# Mutations in a minibinder against a bacterial DUF7689 domain-containing protein

The target was a DUF7689 domain-containing protein from bacteria.

Target sequence: MNDLSLPKDFPNSVAEPFTITSPITRNYNCIAWAFGDDSKWYWPDDYGIGFWPIPLKRECSSESFVDLFKSIGFVPCKTDKYETNFEKIALFLDVHGFPTHAAKQIDEHKWSSKLGEHHDVSHTIKSIEDGLYGKAIIFMKRKKMVK

Starting binder sequence: GDDDDEEFERLLEKFARYLRRKFGDSGGSFRRMLRRAIRELLRAKSVEERQEIISNFRQQVRKRTKDFSRAERRKILSRSLFLFRRFVYRRYWH

Every structure and binding outcome described here was predicted computationally, and none was measured.

## Binder helix 4 and its neighbours

Step 1 combined R74L and K75P in helix 4 with W93Y in the C-terminal tail, and predicted affinity fell sharply. Binder Arg74 had hydrogen-bonded to the backbone of target His96 and rested against Phe98. In the variant's different pose, Leu74 met target Ser39, and residue 93 exchanged target Trp41 and Trp43 for Leu132. Losing the arginine or disturbing the helix with proline could each have contributed. The starting design was kept.

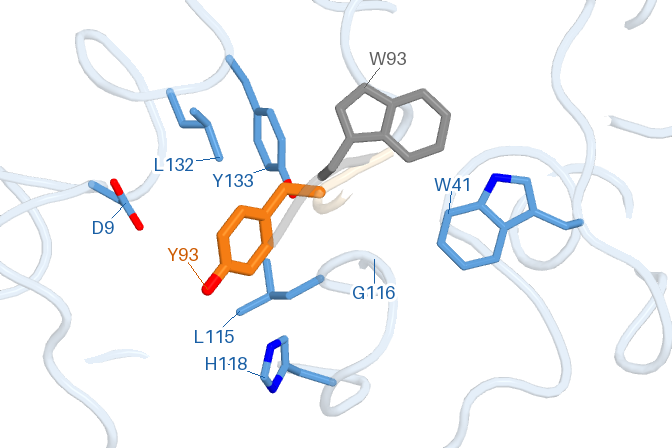
W93Y, with the old side chain in gray, the new one in orange, and target residues including Trp41, His118 and Leu132 in blue. These views use one predicted model apiece and draw its polar contacts as dashes; the text goes by what most predictions agree on, which may be fewer bonds.

In step 2, the helix 4 mutations L77I and R85K gave a poorer predicted binder. Ile77 still touched target Phe98, but Lys85 hydrogen-bonded to the backbone of target Pro99 in place of the arginine's salt bridge with Asp94. Binder Lys14 and Arg74 also lost hydrogen bonds to the target backbone, and Ser78 left target Phe98. Even these conservative changes appeared to loosen the surrounding fit.

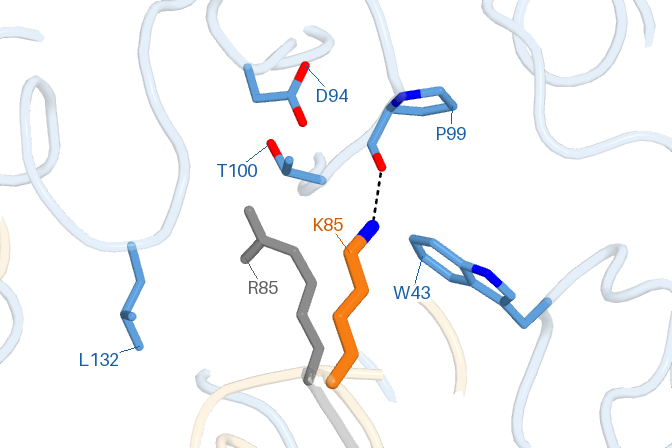
R85K beside target Trp43, Asp94, Pro99 and Thr100.

Step 3 paired R74T with L83A in helix 4 and came out far behind in the prediction. The variant could not be placed reliably on the target. Threonine probably lacked the reach of Arg74 toward target His96 and Phe98, while alanine removed most of the side chain that had lain against target Tyr47.

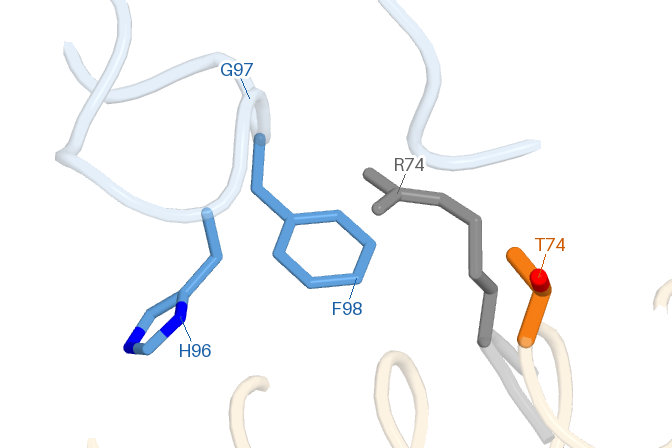
R74T laid onto the earlier pose, near target His96, Gly97 and Phe98.

With R58F in helix 3 and L77F and S78L in helix 4, step 4 lowered predicted affinity greatly. Arg58 had hydrogen-bonded to target His96, and Leu77 and Ser78 had both touched target Phe98. Enlarging these two neighbours may have crowded that ring, although no dependable pose emerged to show it.

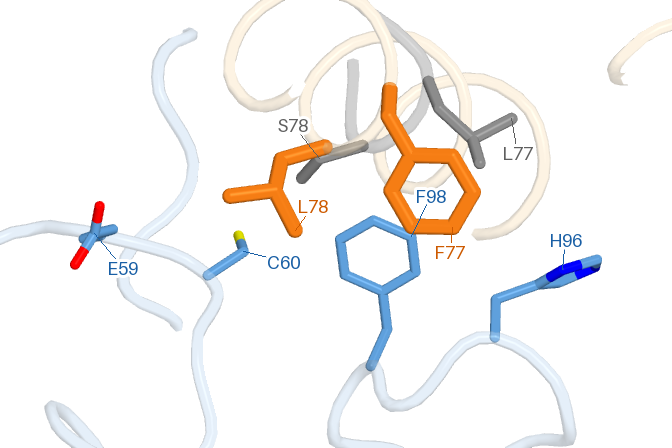
S78L and L77F laid onto the earlier pose, near target Cys60, His96 and Phe98.

Step 5 introduced L11E in helix 1 with R74N and L77E in helix 4, producing a much poorer predicted binder. Its position on the target was uncertain. Leu11 had covered target Tyr47 and Ile49, while Arg74 and Leu77 had lain against target Phe98. Glutamate is costly to remove from water and probably suited neither hydrophobic patch. The starting design remained the best design so far.

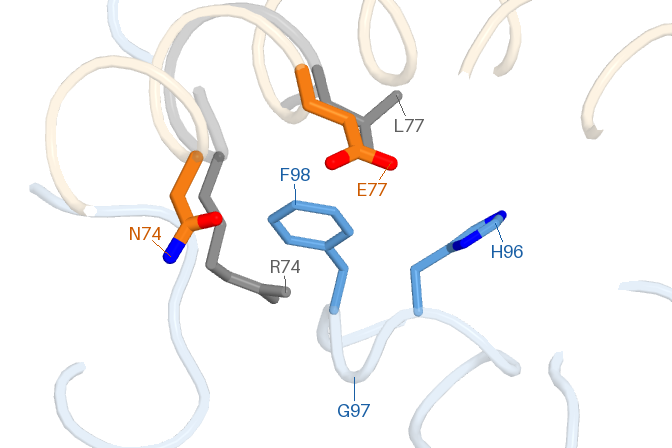
R74N and L77E laid onto the earlier pose, near target His96, Gly97 and Phe98.

## The binder's tail and the contacts around target Phe98 and Tyr47

Step 6 combined R58Y in helix 3 with W93V in the tail, and predicted affinity rose. Tyr58 gave up the arginine's hydrogen bond but lay against both target His96 and Phe98, a plausible setting for an aromatic ring. In a shifted pose, residue 93 left target Trp41 and Trp43 for Leu115 and His118, bonding to the latter through its backbone. Binder Arg85 traded its salt bridge with target Asp94 for contact with Trp43 and a hydrogen bond to the Thr100 backbone, while binder Arg91 lost its backbone bond to target Glu117. Either mutation could have supplied the gain, and both were carried forward.

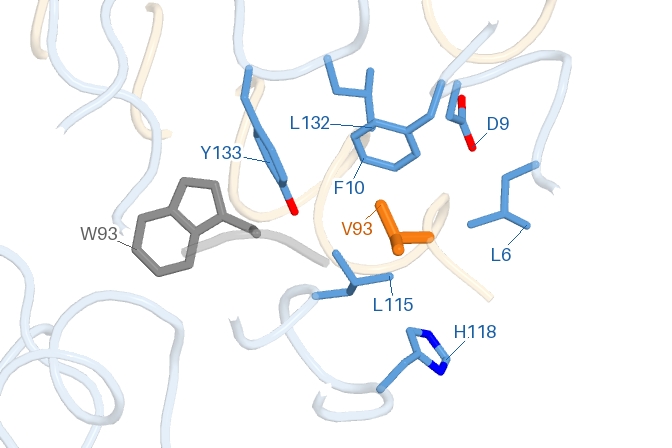
W93V with the old binder laid onto the new pose, near target Leu115, His118 and Leu132.

The step 7 variant, carrying R79G, L81V and R91N in helix 4, came out far behind the best design so far in the prediction. Gly79 kept a backbone hydrogen bond to target Tyr47 but lost the arginine's packing and its salt bridge with Asp46. The shorter Val81 no longer held target Phe98. As the pose shifted, Asn91 gained backbone bonds to target Glu117 and His118, apparently too little to offset the lost packing or glycine's tendency to loosen helices.

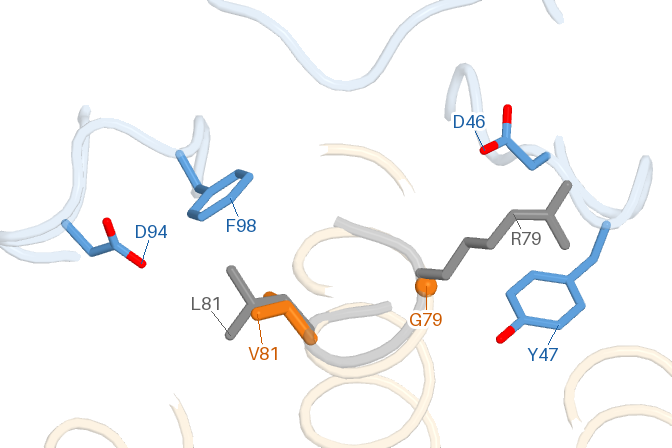
R79G and L81V near target Asp46, Tyr47, Asp94 and Phe98.

Step 8 made S26G in helix 2, S55D in helix 3 and Y89M in helix 4, leaving predicted affinity essentially unchanged. Binder position 26 had no persistent contact in either form. Asp55 gained a hydrogen bond to target His96, whereas Met89 only grazed target Leu132, on which the tyrosine had rested. Gains and losses may have cancelled, and the mutations were not kept.

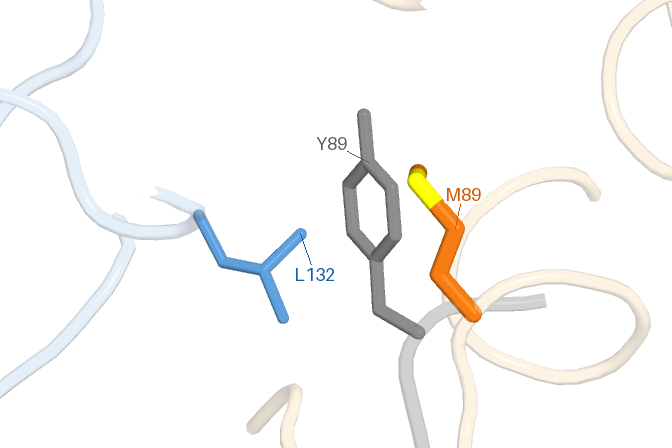
Y89M beside target Leu132.

In step 9, L11I in helix 1 with S78I and R91K in helix 4 yielded a poorer predicted binder. Ile11 retained target Tyr47 and Ile49, Ile78 retained target Cys60 and Phe98, and residue 91 stayed peripheral. However, binder Leu77 and Leu83 lost their respective contacts with target Phe98 and Tyr47, and Val93 lost its bond to target His118. The branched isoleucines may have disturbed the fit, but the contacts at the mutated sites did not explain the decline.

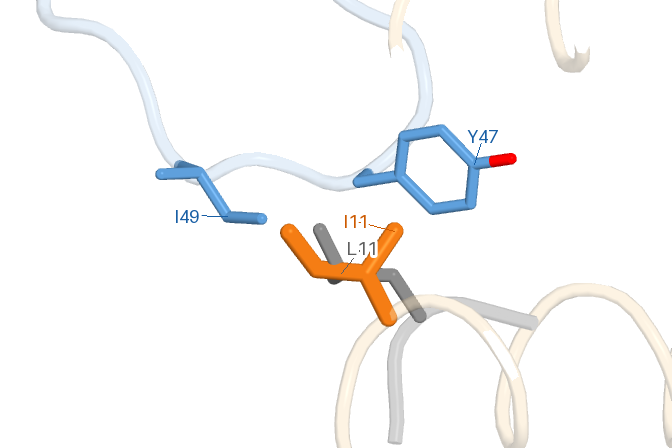
L11I beside target Tyr47 and Ile49.

Step 10 joined R50L and Y58F in helix 3 to R79Q in helix 4 and came out ahead in the prediction. Leu50 lost the arginine's salt bridge with target Asp9 and only brushed Leu132. Phe58 stayed against target His96 and Phe98. Gln79 gave up the salt bridge with target Asp46 but, unlike the earlier glycine, preserved packing against Asp46 and Tyr47. The backbone of binder Ala44 also gained a hydrogen bond to target Lys8. Both salt bridges thus seemed dispensable in this combination, although the source of the gain was not isolated. All three mutations entered the best design so far.

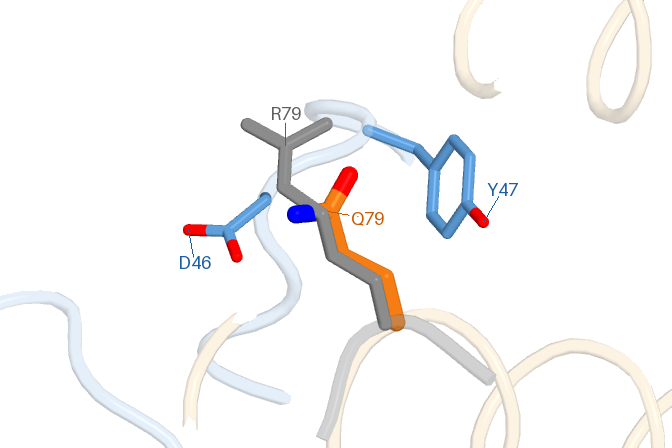
R79Q beside target Asp46 and Tyr47.

## Helix 4 and the edge near target Asp9

Step 11 placed K75R, S78A and R91G in helix 4, and predicted affinity dropped steeply. Lys75 had formed a salt bridge with target Asp46, Ser78 had touched target Phe98, and Arg91 had lacked a lasting partner. No reliable complex was obtained. Since arginine preserves the charge and alanine is small, the earlier contacts offered little explanation, though glycine may have frayed the helix end.

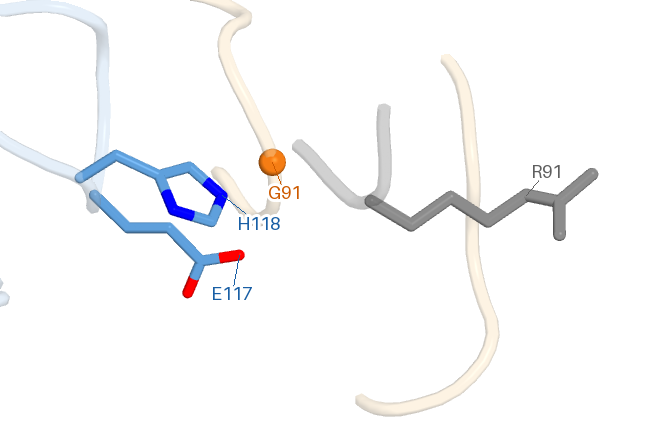
R91G near target Glu117 and His118.

Combining L77F in helix 4 with Y92L and H94M in the tail made step 12 a much poorer predicted binder, with no well-defined placement. Leu77 had contacted target Phe98, Tyr92 had lain along target Lys8 and Asp9, and binder His94 had held no stable contact. The result resembled step 4, which also contained L77F, casting suspicion on a bulky ring at position 77 without isolating it.

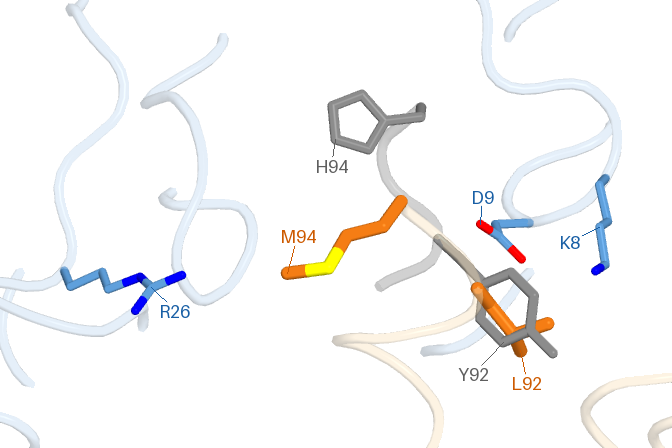
H94M and Y92L laid onto the earlier pose, near target Lys8, Asp9 and Arg26.

Step 13 paired V47A in helix 3 with Y92L and finished far behind in the prediction. The binding pose was again unresolved. Binder Val47 had sat against target Asp9 and Gly131, so both mutations reduced side chains that bordered Asp9, possibly leaving that edge poorly filled.

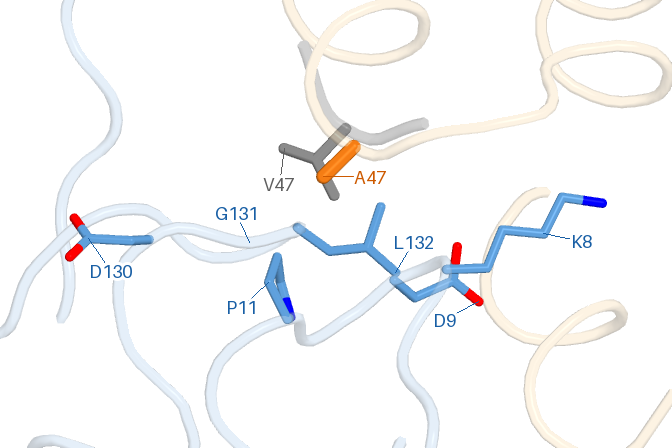
V47A near target Asp9, Pro11, Gly131 and Leu132.

In step 14, S55D and F58Y in helix 3 accompanied Y92L, and predicted affinity stayed about level. Asp55, like the serine, only skimmed target His96. Tyr58 kept the packing against target His96 and Phe98 and added a hydrogen bond to Asp94, while Leu92 made just glancing contact with target Asp9. Tolerance of Y92L here suggested that its partner mutations mattered in steps 12 and 13, although the new hydrogen bond could have masked a cost. None of these mutations was retained.

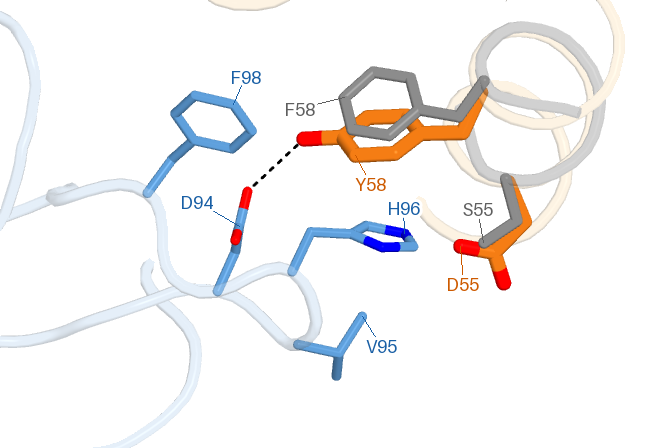
F58Y and S55D near target Asp94, His96 and Phe98.

## The patch around target Trp43 and Tyr47

Step 15 introduced S78Q, F82W and R90M along helix 4, and predicted affinity fell a long way. Phe82 had nestled among target Trp43, Asp45, Tyr47 and Ile49, Ser78 had adjoined target Phe98, and Arg90 had formed a salt bridge with target Glu117. Crowding by the larger residues and loss of the charge pair were both plausible causes, but the variant had no trustworthy pose to examine.

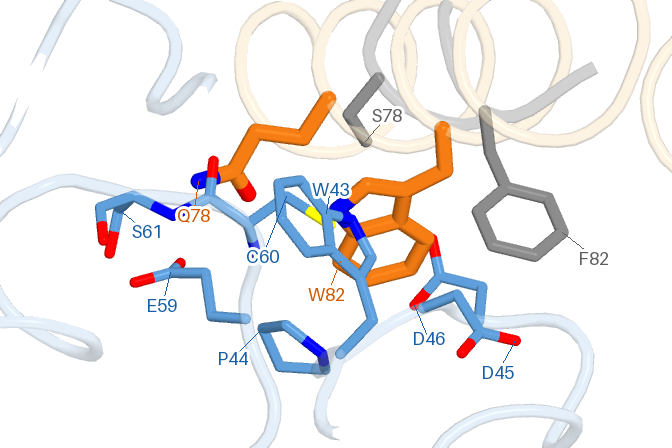
F82W and S78Q laid onto the earlier pose, near target Trp43, Asp45 and Cys60.

Step 16, comprising F15V in helix 1, S55H in helix 3 and Y92F in the tail, gave a far poorer predicted binder. None of the new residues kept a consistent contact, whereas Phe15 had rested on target Tyr47 and Tyr92 on target Lys8 and Asp9. The pose shifted, separating binder Leu11 from target Tyr47 and Ile49 and breaking the bond from Ala44 to target Lys8. Valine may have been too short to keep helix 1 seated.

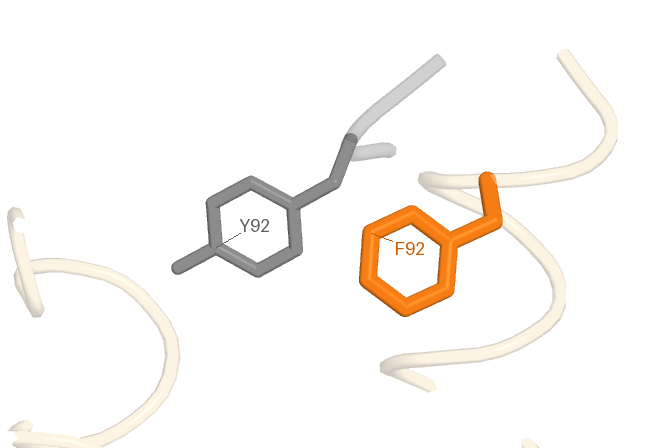
Y92F with the old binder laid onto the new pose and no target residue near enough to draw.

With Q79N and F82K in helix 4, step 17 came out far behind in the prediction. No convincing pose was found. Lysine put a charge where Phe82 had met a largely hydrophobic patch, and the shorter asparagine may have lost the glutamine's packing against target Asp46 and Tyr47. Neither mutation was kept.

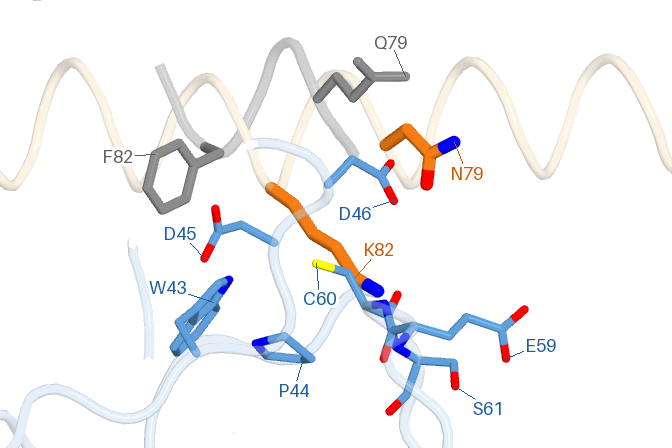
F82K and Q79N laid onto the earlier pose, near target Trp43, Asp45 and Asp46.

## The whole interface

The best design overall came from step 10 and differed from the start by R50L, R58F, R79Q and W93V. Its predicted affinity was far higher than that of the starting design, and its interface was modelled with confidence.

Final binder sequence: GDDDDEEFERLLEKFARYLRRKFGDSGGSFRRMLRRAIRELLRAKSVEELQEIISNFFQQVRKRTKDFSRAERRKILSQSLFLFRRFVYRRYVH

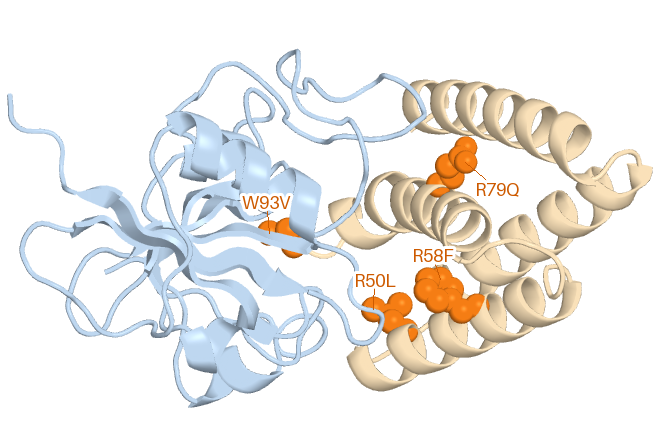
The final complex, with the target in pale blue, the binder in pale orange and the side chains that differ from the start as orange spheres.

The predictions favored a binder whose helix 4 spanned two aromatic patches on the target. Target Tyr47 was covered by the hydrophobic binder residues Leu11, Phe15, Phe82 and Leu83, with Phe82 also reaching target Trp43. Beside them, binder position 79 appeared to need a side chain long enough to pack, but no charge. Target Phe98 was best served by an aromatic ring at binder position 58, leucines at 77 and 81, a small serine at 78, and Arg74 extending to the backbone of target His96.

Around this core, the favored design placed Val47 against target Asp9 and Gly131, Tyr89 against target Leu132, and Val93 against target His118. Binder Lys75 and Arg90 paired with target Asp46 and Glu117, respectively, and Arg85 bonded to the backbone of target Thr100.

Because mutations always came in groups, preferences at single positions remained inferences. The predictions disfavored combinations that put charges at binder positions 11, 77 or 82, enlarged 77, 78 or 82, shortened 15, 47, 81 or 83, replaced Arg74, or introduced glycine or proline into helix 4.